# Shaping a nanobody against a YdhG-like protein

The target was a YdhG-like domain-containing protein. Its binding site combined strand and helix residues with neighbouring loops, presenting aromatic and methionine side chains bordered by polar groups.

Target sequence: MEKEKGLETIDAYIAAFPANVQEKLEKLRAIIRQAEPDVKEKISYQMPTFTLYGKNLVHFAAFKKHIGFYPGASGIANFEEELSAFETSKGTVRFPLEEPIPLDLIGRIVRFRAEENRRKYG

Starting nanobody: QVQLQESGGGLVQAGGSLRLSCAASGYTFSIDQMGWYRQAPGKEREFVAAISSDGITQYADSVKGRFTISRDNAKNTVYLQMNSLKPEDTAVYYCAATTLDGGLDIYWGQGTQVTVSS

Folding the sequences together gives this model.
């Protein structure tokens, strides 16, 4: 069950959305890669996934009115005050499509998660 | 903990239609995406269609225009309307539920056989 055939790249995932959503997804993708240049991209169960040292780092997915960003529980907990303007759950945060994506904050969260992966697996 | 129950499979002639259903139960967390995968004998399981919790759909190129996925959130049920069926659509169709809020995970149904005769 680890092997599947479907959407194979984040390019293909993004291409399925309207242009305004594509623009925001590409900015999100770019800041993740800028925050940690050594990430590897993949699609896991039709969702964009970024790995570092062979382990999951962050994910994202598009919805009708928001983009879901999934840095995991530590990424949410350690940025709780800065994320207070957004809807969060244990391991996820929602960024409304009608508002600018907080790229600097996302970059800092990704760098935090990258350091965690480096300590654990690097 | 997620339980997925598929129904609606069967035998149909080429050009015909079938409607698959999958109901999700036994969970206490949000399901971010539901979908269908299929596996023919001797082949890899392949993506067919998916729908997000708020209705965003994705389709494999091989079924686009012929298959339609839909979701009834009140019943936590996903449907796959399969039209213009071809013999190459013959496979076991698996319902899948994807969750992200504890890390990426996926849950599978037992599968339902779809056989398209020429």
């Amino acid at each position: 069950m680890e092997k599947e055939k479907g959407l194979e790249t984040i390019d293909a995932y993004i291409a399925a959305f309207p242009a305004n959503v594509q623009e925001k997804l590409e900015k999100l993708r770019a800041i993740i890669r800028q925050a940690e240049p050594d990430v590897k991209e993949k699609i896991s169960y039709q969702m964009p996934t970024f790995t570092l040292y062979g382990k999951n780092l962050v994910h994202f997915a598009a919805f009708k009115k928001h983009i879901g960003f999934y840095p995991g529980a530590s990424g949410i907990a350690n940025f709780e005050e800065e994320l207070s303007a957004f809807e969060t759950s244990k391991g996820t945060v929602r960024f409304p499509l009608e508002e600018p994506i907080p790229l600097d904050l996302i970059g800092r969260i990704v760098r935090f998660r990258a350091e965690e992966n480096r300590r654990k697996y690097g | 903990q997620v339980q997925l129950q598929e129904s609606g499979g069967g035998l149909v002639q080429a050009g015909g239609s079938l409607r698959l259903s999958c109901a999700a139960s036994g969970y206490t967390f949000s399901i971010d995406q539901m979908g269908w995968y299929r596996q023919a004998p001797g082949k890899e399981r392949e993506f067919v269609a998916a729908i997000s919790s708020d209705g965003i759909t994705q389709y494999a190129d091989s079924v686009k225009g012929r298959f339609t996925i839909s979701r009834d959130n009140a019943k936590n049920t996903v449907y796959l309307q399969m039209n213009s069926l071809k013999p190459e659509d013959t496979a076991v169709y698996y319902c899948a539920a994807t969750t992200l809020d504890g890390g990426l995970d996926i849950y599978w149904g037992q599968g339902t056989q779809v056989t398209v005769s020429s």

All structures and outcomes here came from computation, not experiment. Residues are numbered sequentially along each chain, not by an antibody scheme.

In the starting model, the binder's second recognition loop, CDR2, lay against target Phe17, Phe63 and Lys64. CDR3 covered target Tyr45, Met47, His59 and Tyr70, while the framework met the target's N-terminus. Each round mutated the best design so far, the incumbent, and only improvements were carried forward.

## CDR2 and CDR3 across the site

In round 1, D54T+D101S greatly reduced predicted binding. Binder Asp54 had rested against target Phe63 and Lys64, hydrogen-bonding with the latter through both backbone and side chain. Binder Asp101 had bonded to target Ser89 and the Gly91 backbone. Hydroxyl groups may have replaced the carboxylates poorly, but the variant could not be placed reliably.

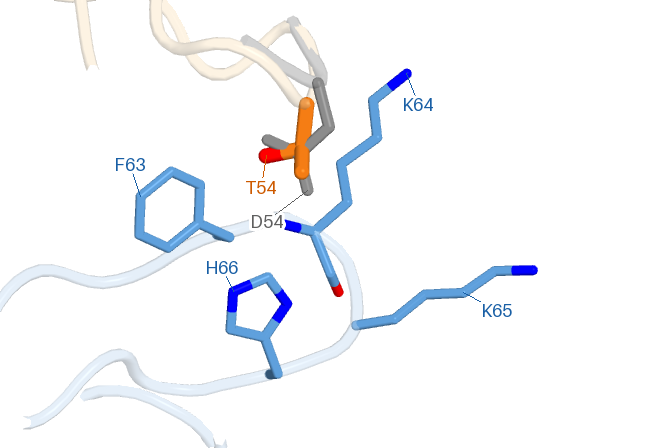
D54T overlaid on the earlier pose near target Phe63 and Lys64, with the old side chain gray, the new orange and target residues blue. These views use one predicted model apiece and draw its polar contacts as dashes; the text goes by what most predictions agree on, which may be fewer bonds.

Round 2 evaluated D54Y+L100D, which was predicted to bind far more weakly than the incumbent. Binder Leu100 had sat against target Met47, His59 and Tyr70, where burying a charge would probably be costly. Asp54 was lost too, and no dependable model separated the effects.

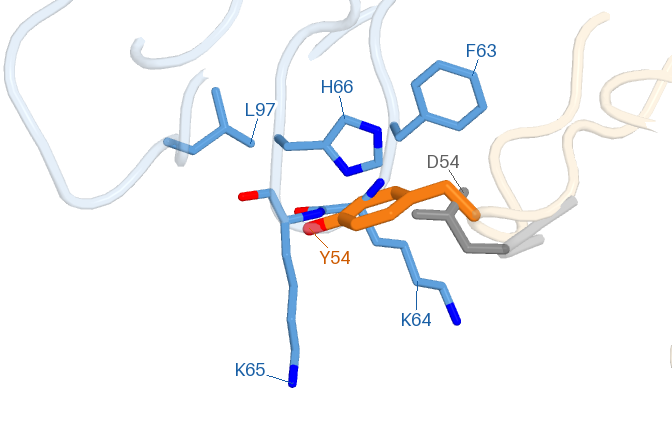
D54Y overlaid on the earlier pose near target Phe63, Lys64 and His66.

In round 3, I56W+L104N versus the incumbent came out weaker in prediction. Binder Ile56 had touched target Phe17, Phe63 and Lys64, and binder Leu104 had touched target Ser44, Tyr45 and His59. Added bulk at the first site or polarity at the second could have hurt, though the new arrangement was uncertain.

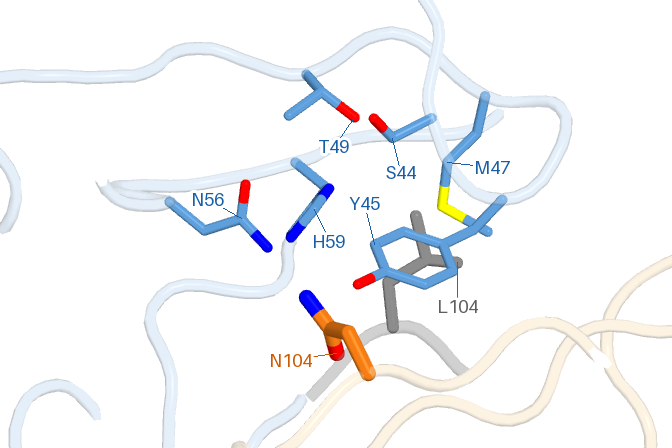
L104N near target Ser44, Tyr45 and His59.

D54Y+L100F, applied in round 4, yielded a much looser predicted binder, without a trustworthy pose. Position 100 stayed hydrophobic this time, so suspicion fell on the recurring Tyr54, whose ring could hardly reproduce aspartate's short reach to the target Lys64 backbone.

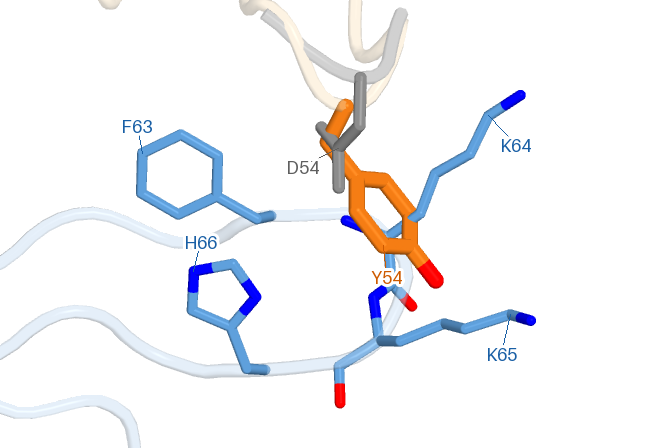
D54Y overlaid on the earlier pose beside target residues Phe63 to His66.

Round 5 set D54P+L104I against the incumbent, and its computed binding was inferior. Proline lacks a backbone amide hydrogen, which may have mattered beside target Lys64, and isoleucine altered the shape offered to target Tyr45 and His59. The model was too uncertain to confirm either idea.

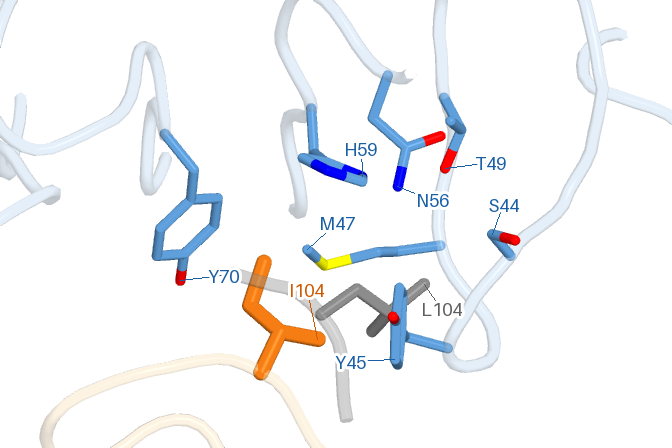
L104I near target Tyr45, His59 and Tyr70.

In round 6, D101E+L104D reduced predicted binding. It lengthened the acid facing target Ser89 and put a charge where leucine had covered target Tyr45 and His59. The latter seemed the harsher change, but the new contacts were unresolved.

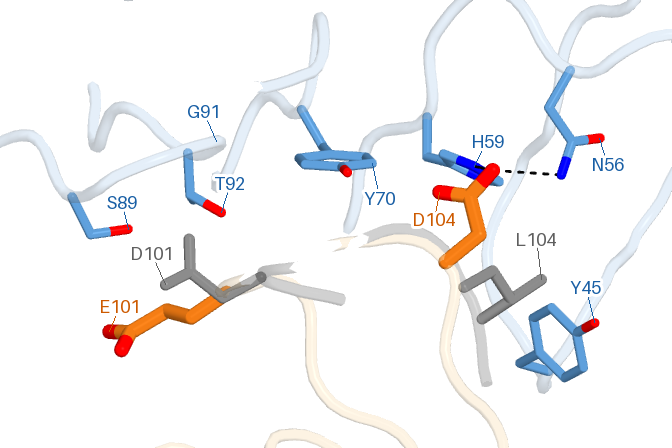
L104D and D101E near target Tyr45, His59 and Ser89.

Round 7 evaluated L100I+L104D, and modelled binding was weaker than the incumbent's. Again no reliable pose emerged. Both Asp104 variants had now lost, suggesting that this aromatic part of the target disfavored a carboxylate.

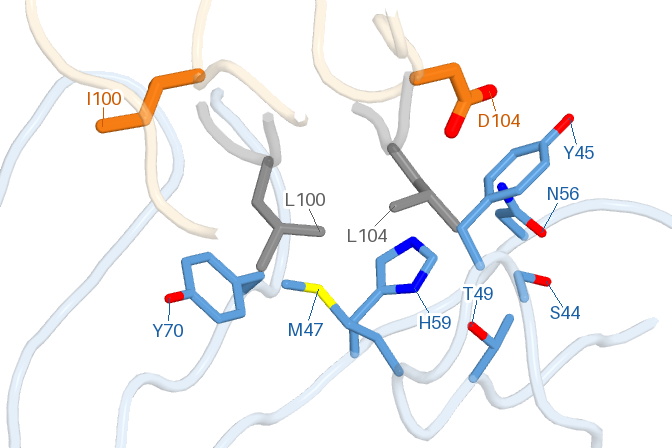
L100I and L104D overlaid on the earlier pose near target Met47, His59 and Tyr70.

In round 8, S52Y+G55W came out weaker than the incumbent in prediction. Binder Tyr52 kept serine's contact with target Phe63, reached Met47 and bonded to the Gln46 backbone. Binder Trp55, like glycine, only grazed target Lys64. However, binder Asp54 lost its backbone bond to that lysine, perhaps because the turn needed glycine's flexibility.

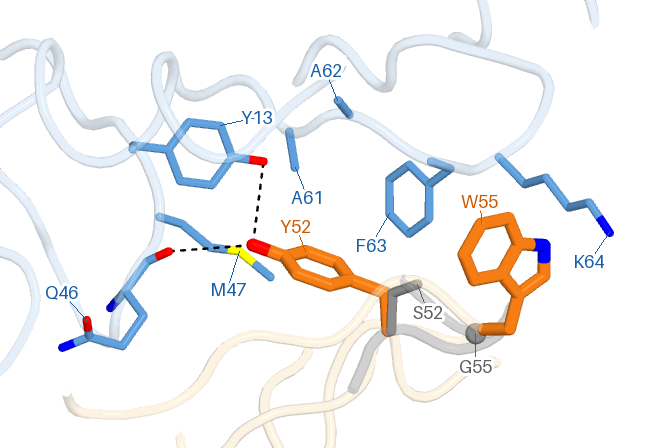
S52Y and G55W near target Gln46, Met47, Phe63 and Lys64.

## The aromatic patch and its polar rim

L104T+I106V, applied in round 9, yielded a looser predicted binder. Binder Thr104 hydrogen-bonded to target His59 but gave up leucine's packing, while binder Val106 still met target Tyr45. New contacts from binder Asp101 and Trp108 apparently did not repay the lost nonpolar surface.

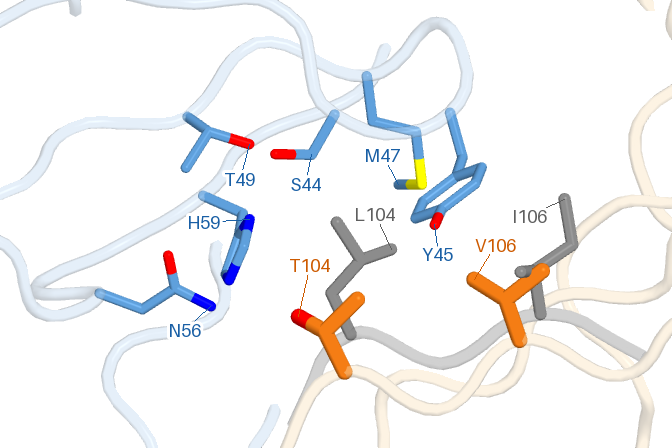
L104T and I106V near target Ser44, Tyr45 and His59.

Round 10 set T98M+D101E against the incumbent, and computed binding was about the same. Binder Met98 touched target Met47, as threonine had. Binder Glu101 lost the bond to target Ser89 but lay against Lys90 and made a backbone bond with Gly91. Binder Gln33 and Trp108 gained contacts with target Tyr45, so gains and losses seemingly balanced.

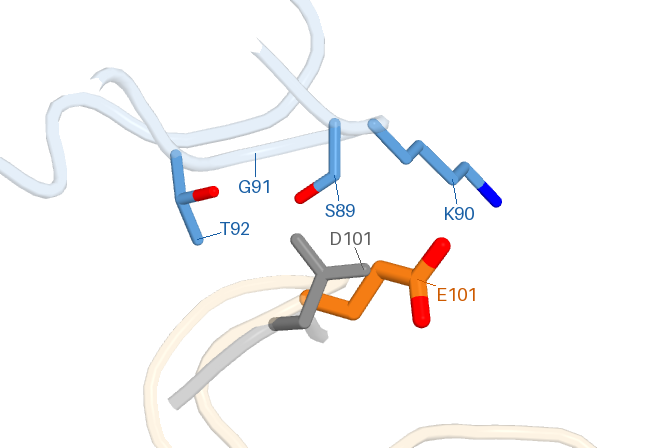
D101E near target Ser89, Lys90 and Gly91.

In round 11, I56S+D101E did essentially nothing to predicted binding. Binder Ser56 gave up most of isoleucine's packing, Asp54 loosened its hold on target Lys64, and binder Glu101 again lay against target Lys90. The contacts did not explain why these losses were tolerated.

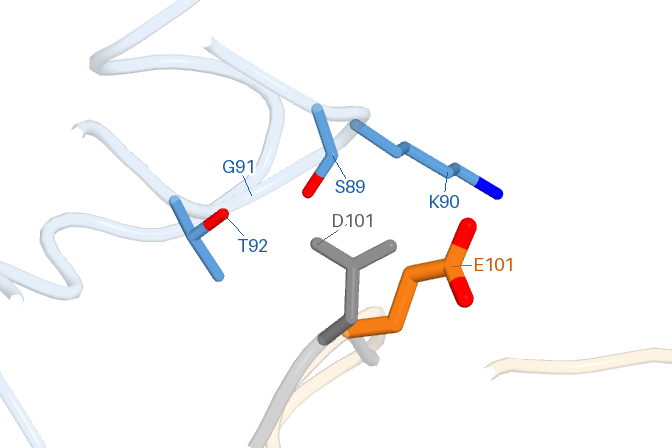
D101E beside target residues Ser89 to Thr92.

Round 12 evaluated L100F+D105K, which was predicted to bind more strongly and became the incumbent. Binder Phe100 retained target His59 and Tyr70 while exchanging Met47 for Thr92, plausibly suiting its aromatic neighbours. Binder position 105 made no lasting contact before or after, although its charge reversal could have contributed indirectly. This also strengthened the case against Tyr54 in round 4.

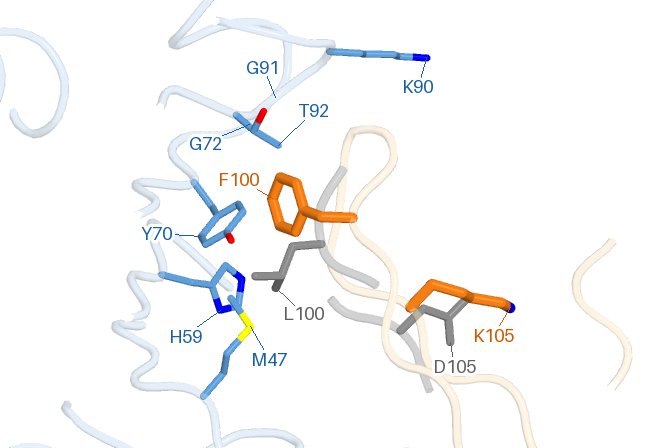
L100F and D105K with target His59, Tyr70 and Thr92.

## The loops and the framework edge

In round 13, I56Y+I106A versus the new incumbent came out weaker in prediction. Binder Tyr56 added target Ala62 to isoleucine's contacts, while binder Ala106 still touched target Tyr45 with less surface to offer. Framework contacts also rearranged, and binder Arg45 lost its backbone bond to target Lys5. Either loss might have outweighed the gains.

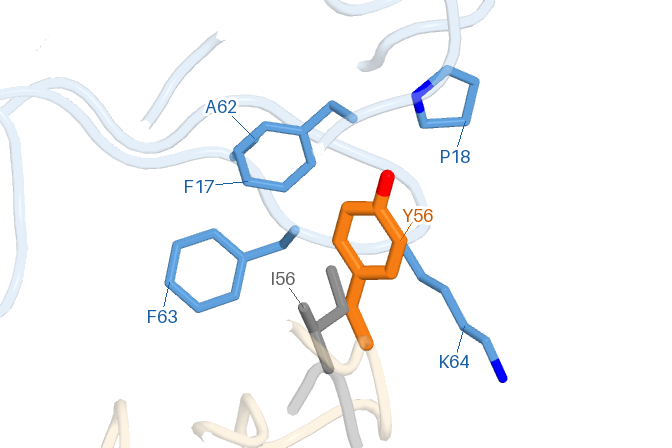
I56Y near target Phe17, Ala62, Phe63 and Lys64.

S52D+F100V, applied in round 14, yielded a far looser predicted binder. Binder Asp52 placed a charge where serine had met target Phe63. Binder Val100 touched target Met47 and Tyr70 but no longer His59 or Thr92, and binder Ile56 left target Phe17. Poorer nonpolar contact probably outweighed the hydrogen bonds gained by binder Asp101.

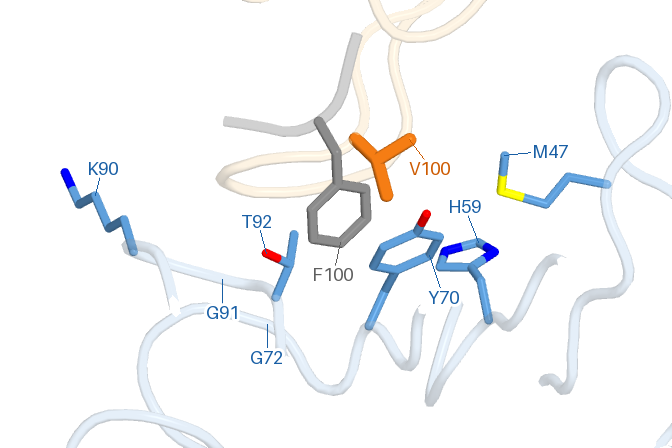
F100V near target Met47, His59 and Tyr70.

Round 15 set D32L+Q58I against the incumbent, and its computed binding was inferior. In CDR1, Asp32 had brushed target Phe63 and Tyr70, whereas leucine found no regular partner. Binder Ile58 settled against target Tyr13, which glutamine had only skimmed, but had no side-chain amide for hydrogen bonding. The framework's backbone bonds to target Lys5 disappeared, possibly without enough compensation.

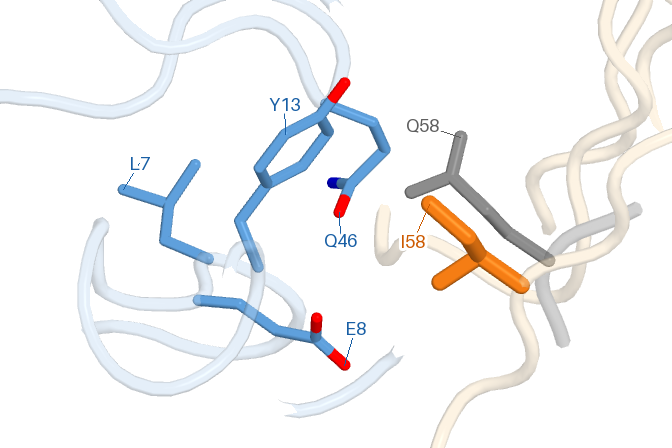
Q58I near target Leu7, Tyr13 and Gln46.

In round 16, D32L+F100I greatly improved predicted binding, and the variant became the incumbent. Binder Ile100 touched target Met47 and Tyr70, leaving His59 and Thr92, while binder Leu32 again lacked a steady partner. The pose shifted, and the framework released target Lys5. Binder Gln33 now met target Phe63, binder Tyr37 met target Gln46, and binder Gln58 bonded to the target Tyr13 backbone.

The gain probably reflected this reseating, since binder Val100 had touched the same two residues in a losing design. Leu32 and Ile100 had each appeared in a losing pair too, so neither could take sole credit.

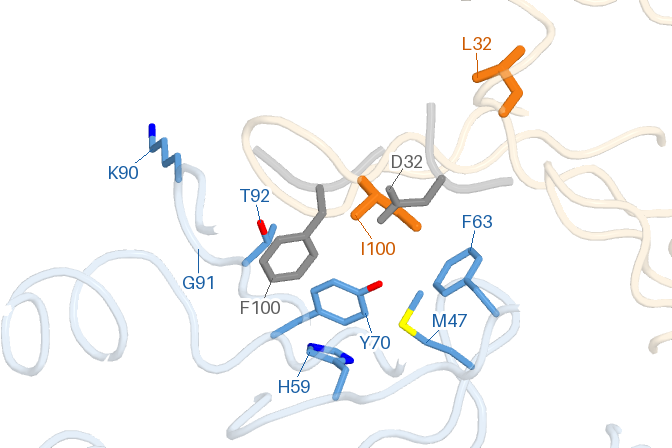
F100I and D32L with target Met47, Phe63 and Tyr70.

Round 17 evaluated D54E+L104H, which was expected to bind far more weakly. Binder Leu104 had by then been nestled among target Tyr45, Met47, His59 and Tyr70, and histidine was a more polar occupant. Binder Glu54 kept the charge but may have been too long for the bonds to target Lys64. No credible pose was available to check this.

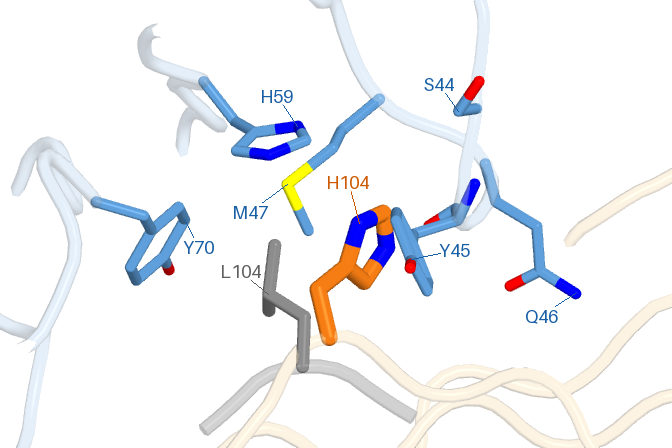
L104H overlaid on the earlier pose near target Tyr45, Met47, His59 and Tyr70.

In round 18, I56Y+D101E came out tighter in prediction and replaced the incumbent. Binder Tyr56 added target Pro18 to isoleucine's contacts. Where aspartate had only grazed target Ser89, binder Glu101 hydrogen-bonded to it and formed a salt bridge with target Arg94. Binder Met34 and Tyr37 gained bonds to target Gln46 and Glu8, respectively, while binder Gln58 lost its bond to target Tyr13. Both mutations had appeared earlier in pairs that brought no gain, so their value may have depended on their partners or the shifted pose.

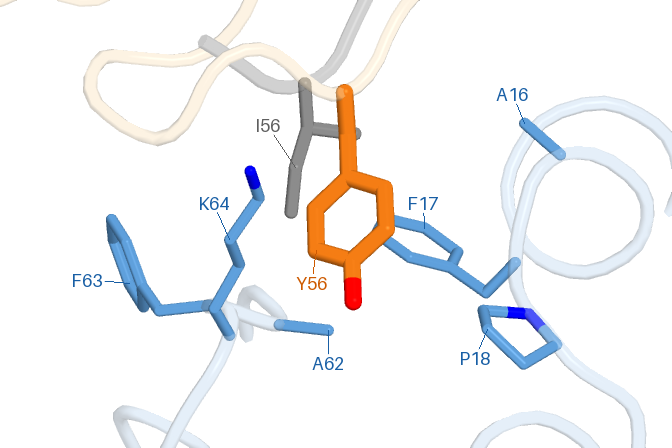
I56Y near target Phe17, Pro18, Phe63 and Lys64.

## The interface as a whole

The best design came from round 18 and carried D32L+I56Y+L100I+D101E+D105K. Its interface was modelled with confidence, and its predicted binding was far better than the starting nanobody's.

Final nanobody: QVQLQESGGGLVQAGGSLRLSCAASGYTFSILQMGWYRQAPGKEREFVAAISSDGYTQYADSVKGRFTISRDNAKNTVYLQMNSLKPEDTAVYYCAATTIEGGLKIYWGQGTQVTVSS

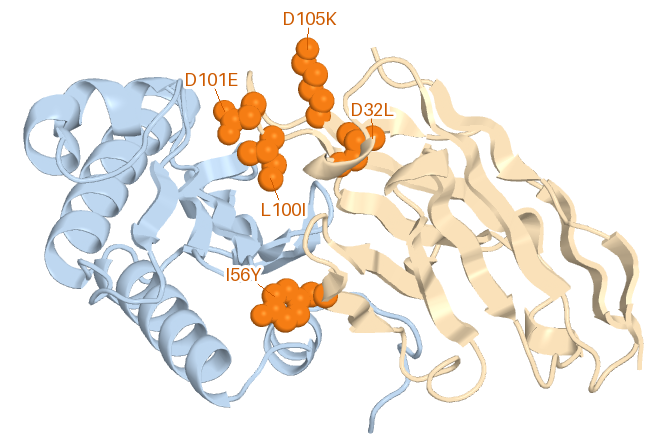
The final complex, with the target pale blue, the binder pale orange and side chains differing from the start as orange spheres.

The predictions favored keeping binder Asp54 against the target's Lys64 backbone and binder Leu104 on the patch formed by target Tyr45, Met47, His59 and Tyr70. Every variant replacing either lost, even with a conservative substitute, although each carried a second mutation.

Around these anchors, the models favored a sizeable hydrophobic residue at binder position 100 against target Tyr70, and binder Ile106 against target Tyr45. In the final pose they also favored an aromatic at binder position 56 beside target Phe17 and Pro18, paired with an acid at 101 long enough to reach target Arg94. Binder Tyr37 and Thr98 supplied further hydrogen bonds.

The predictions argued against acids at binder positions 52, 100 and 104, against shrinking CDR3's nonpolar side chains to valine or alanine, and against bulky residues at 52 and 55 together.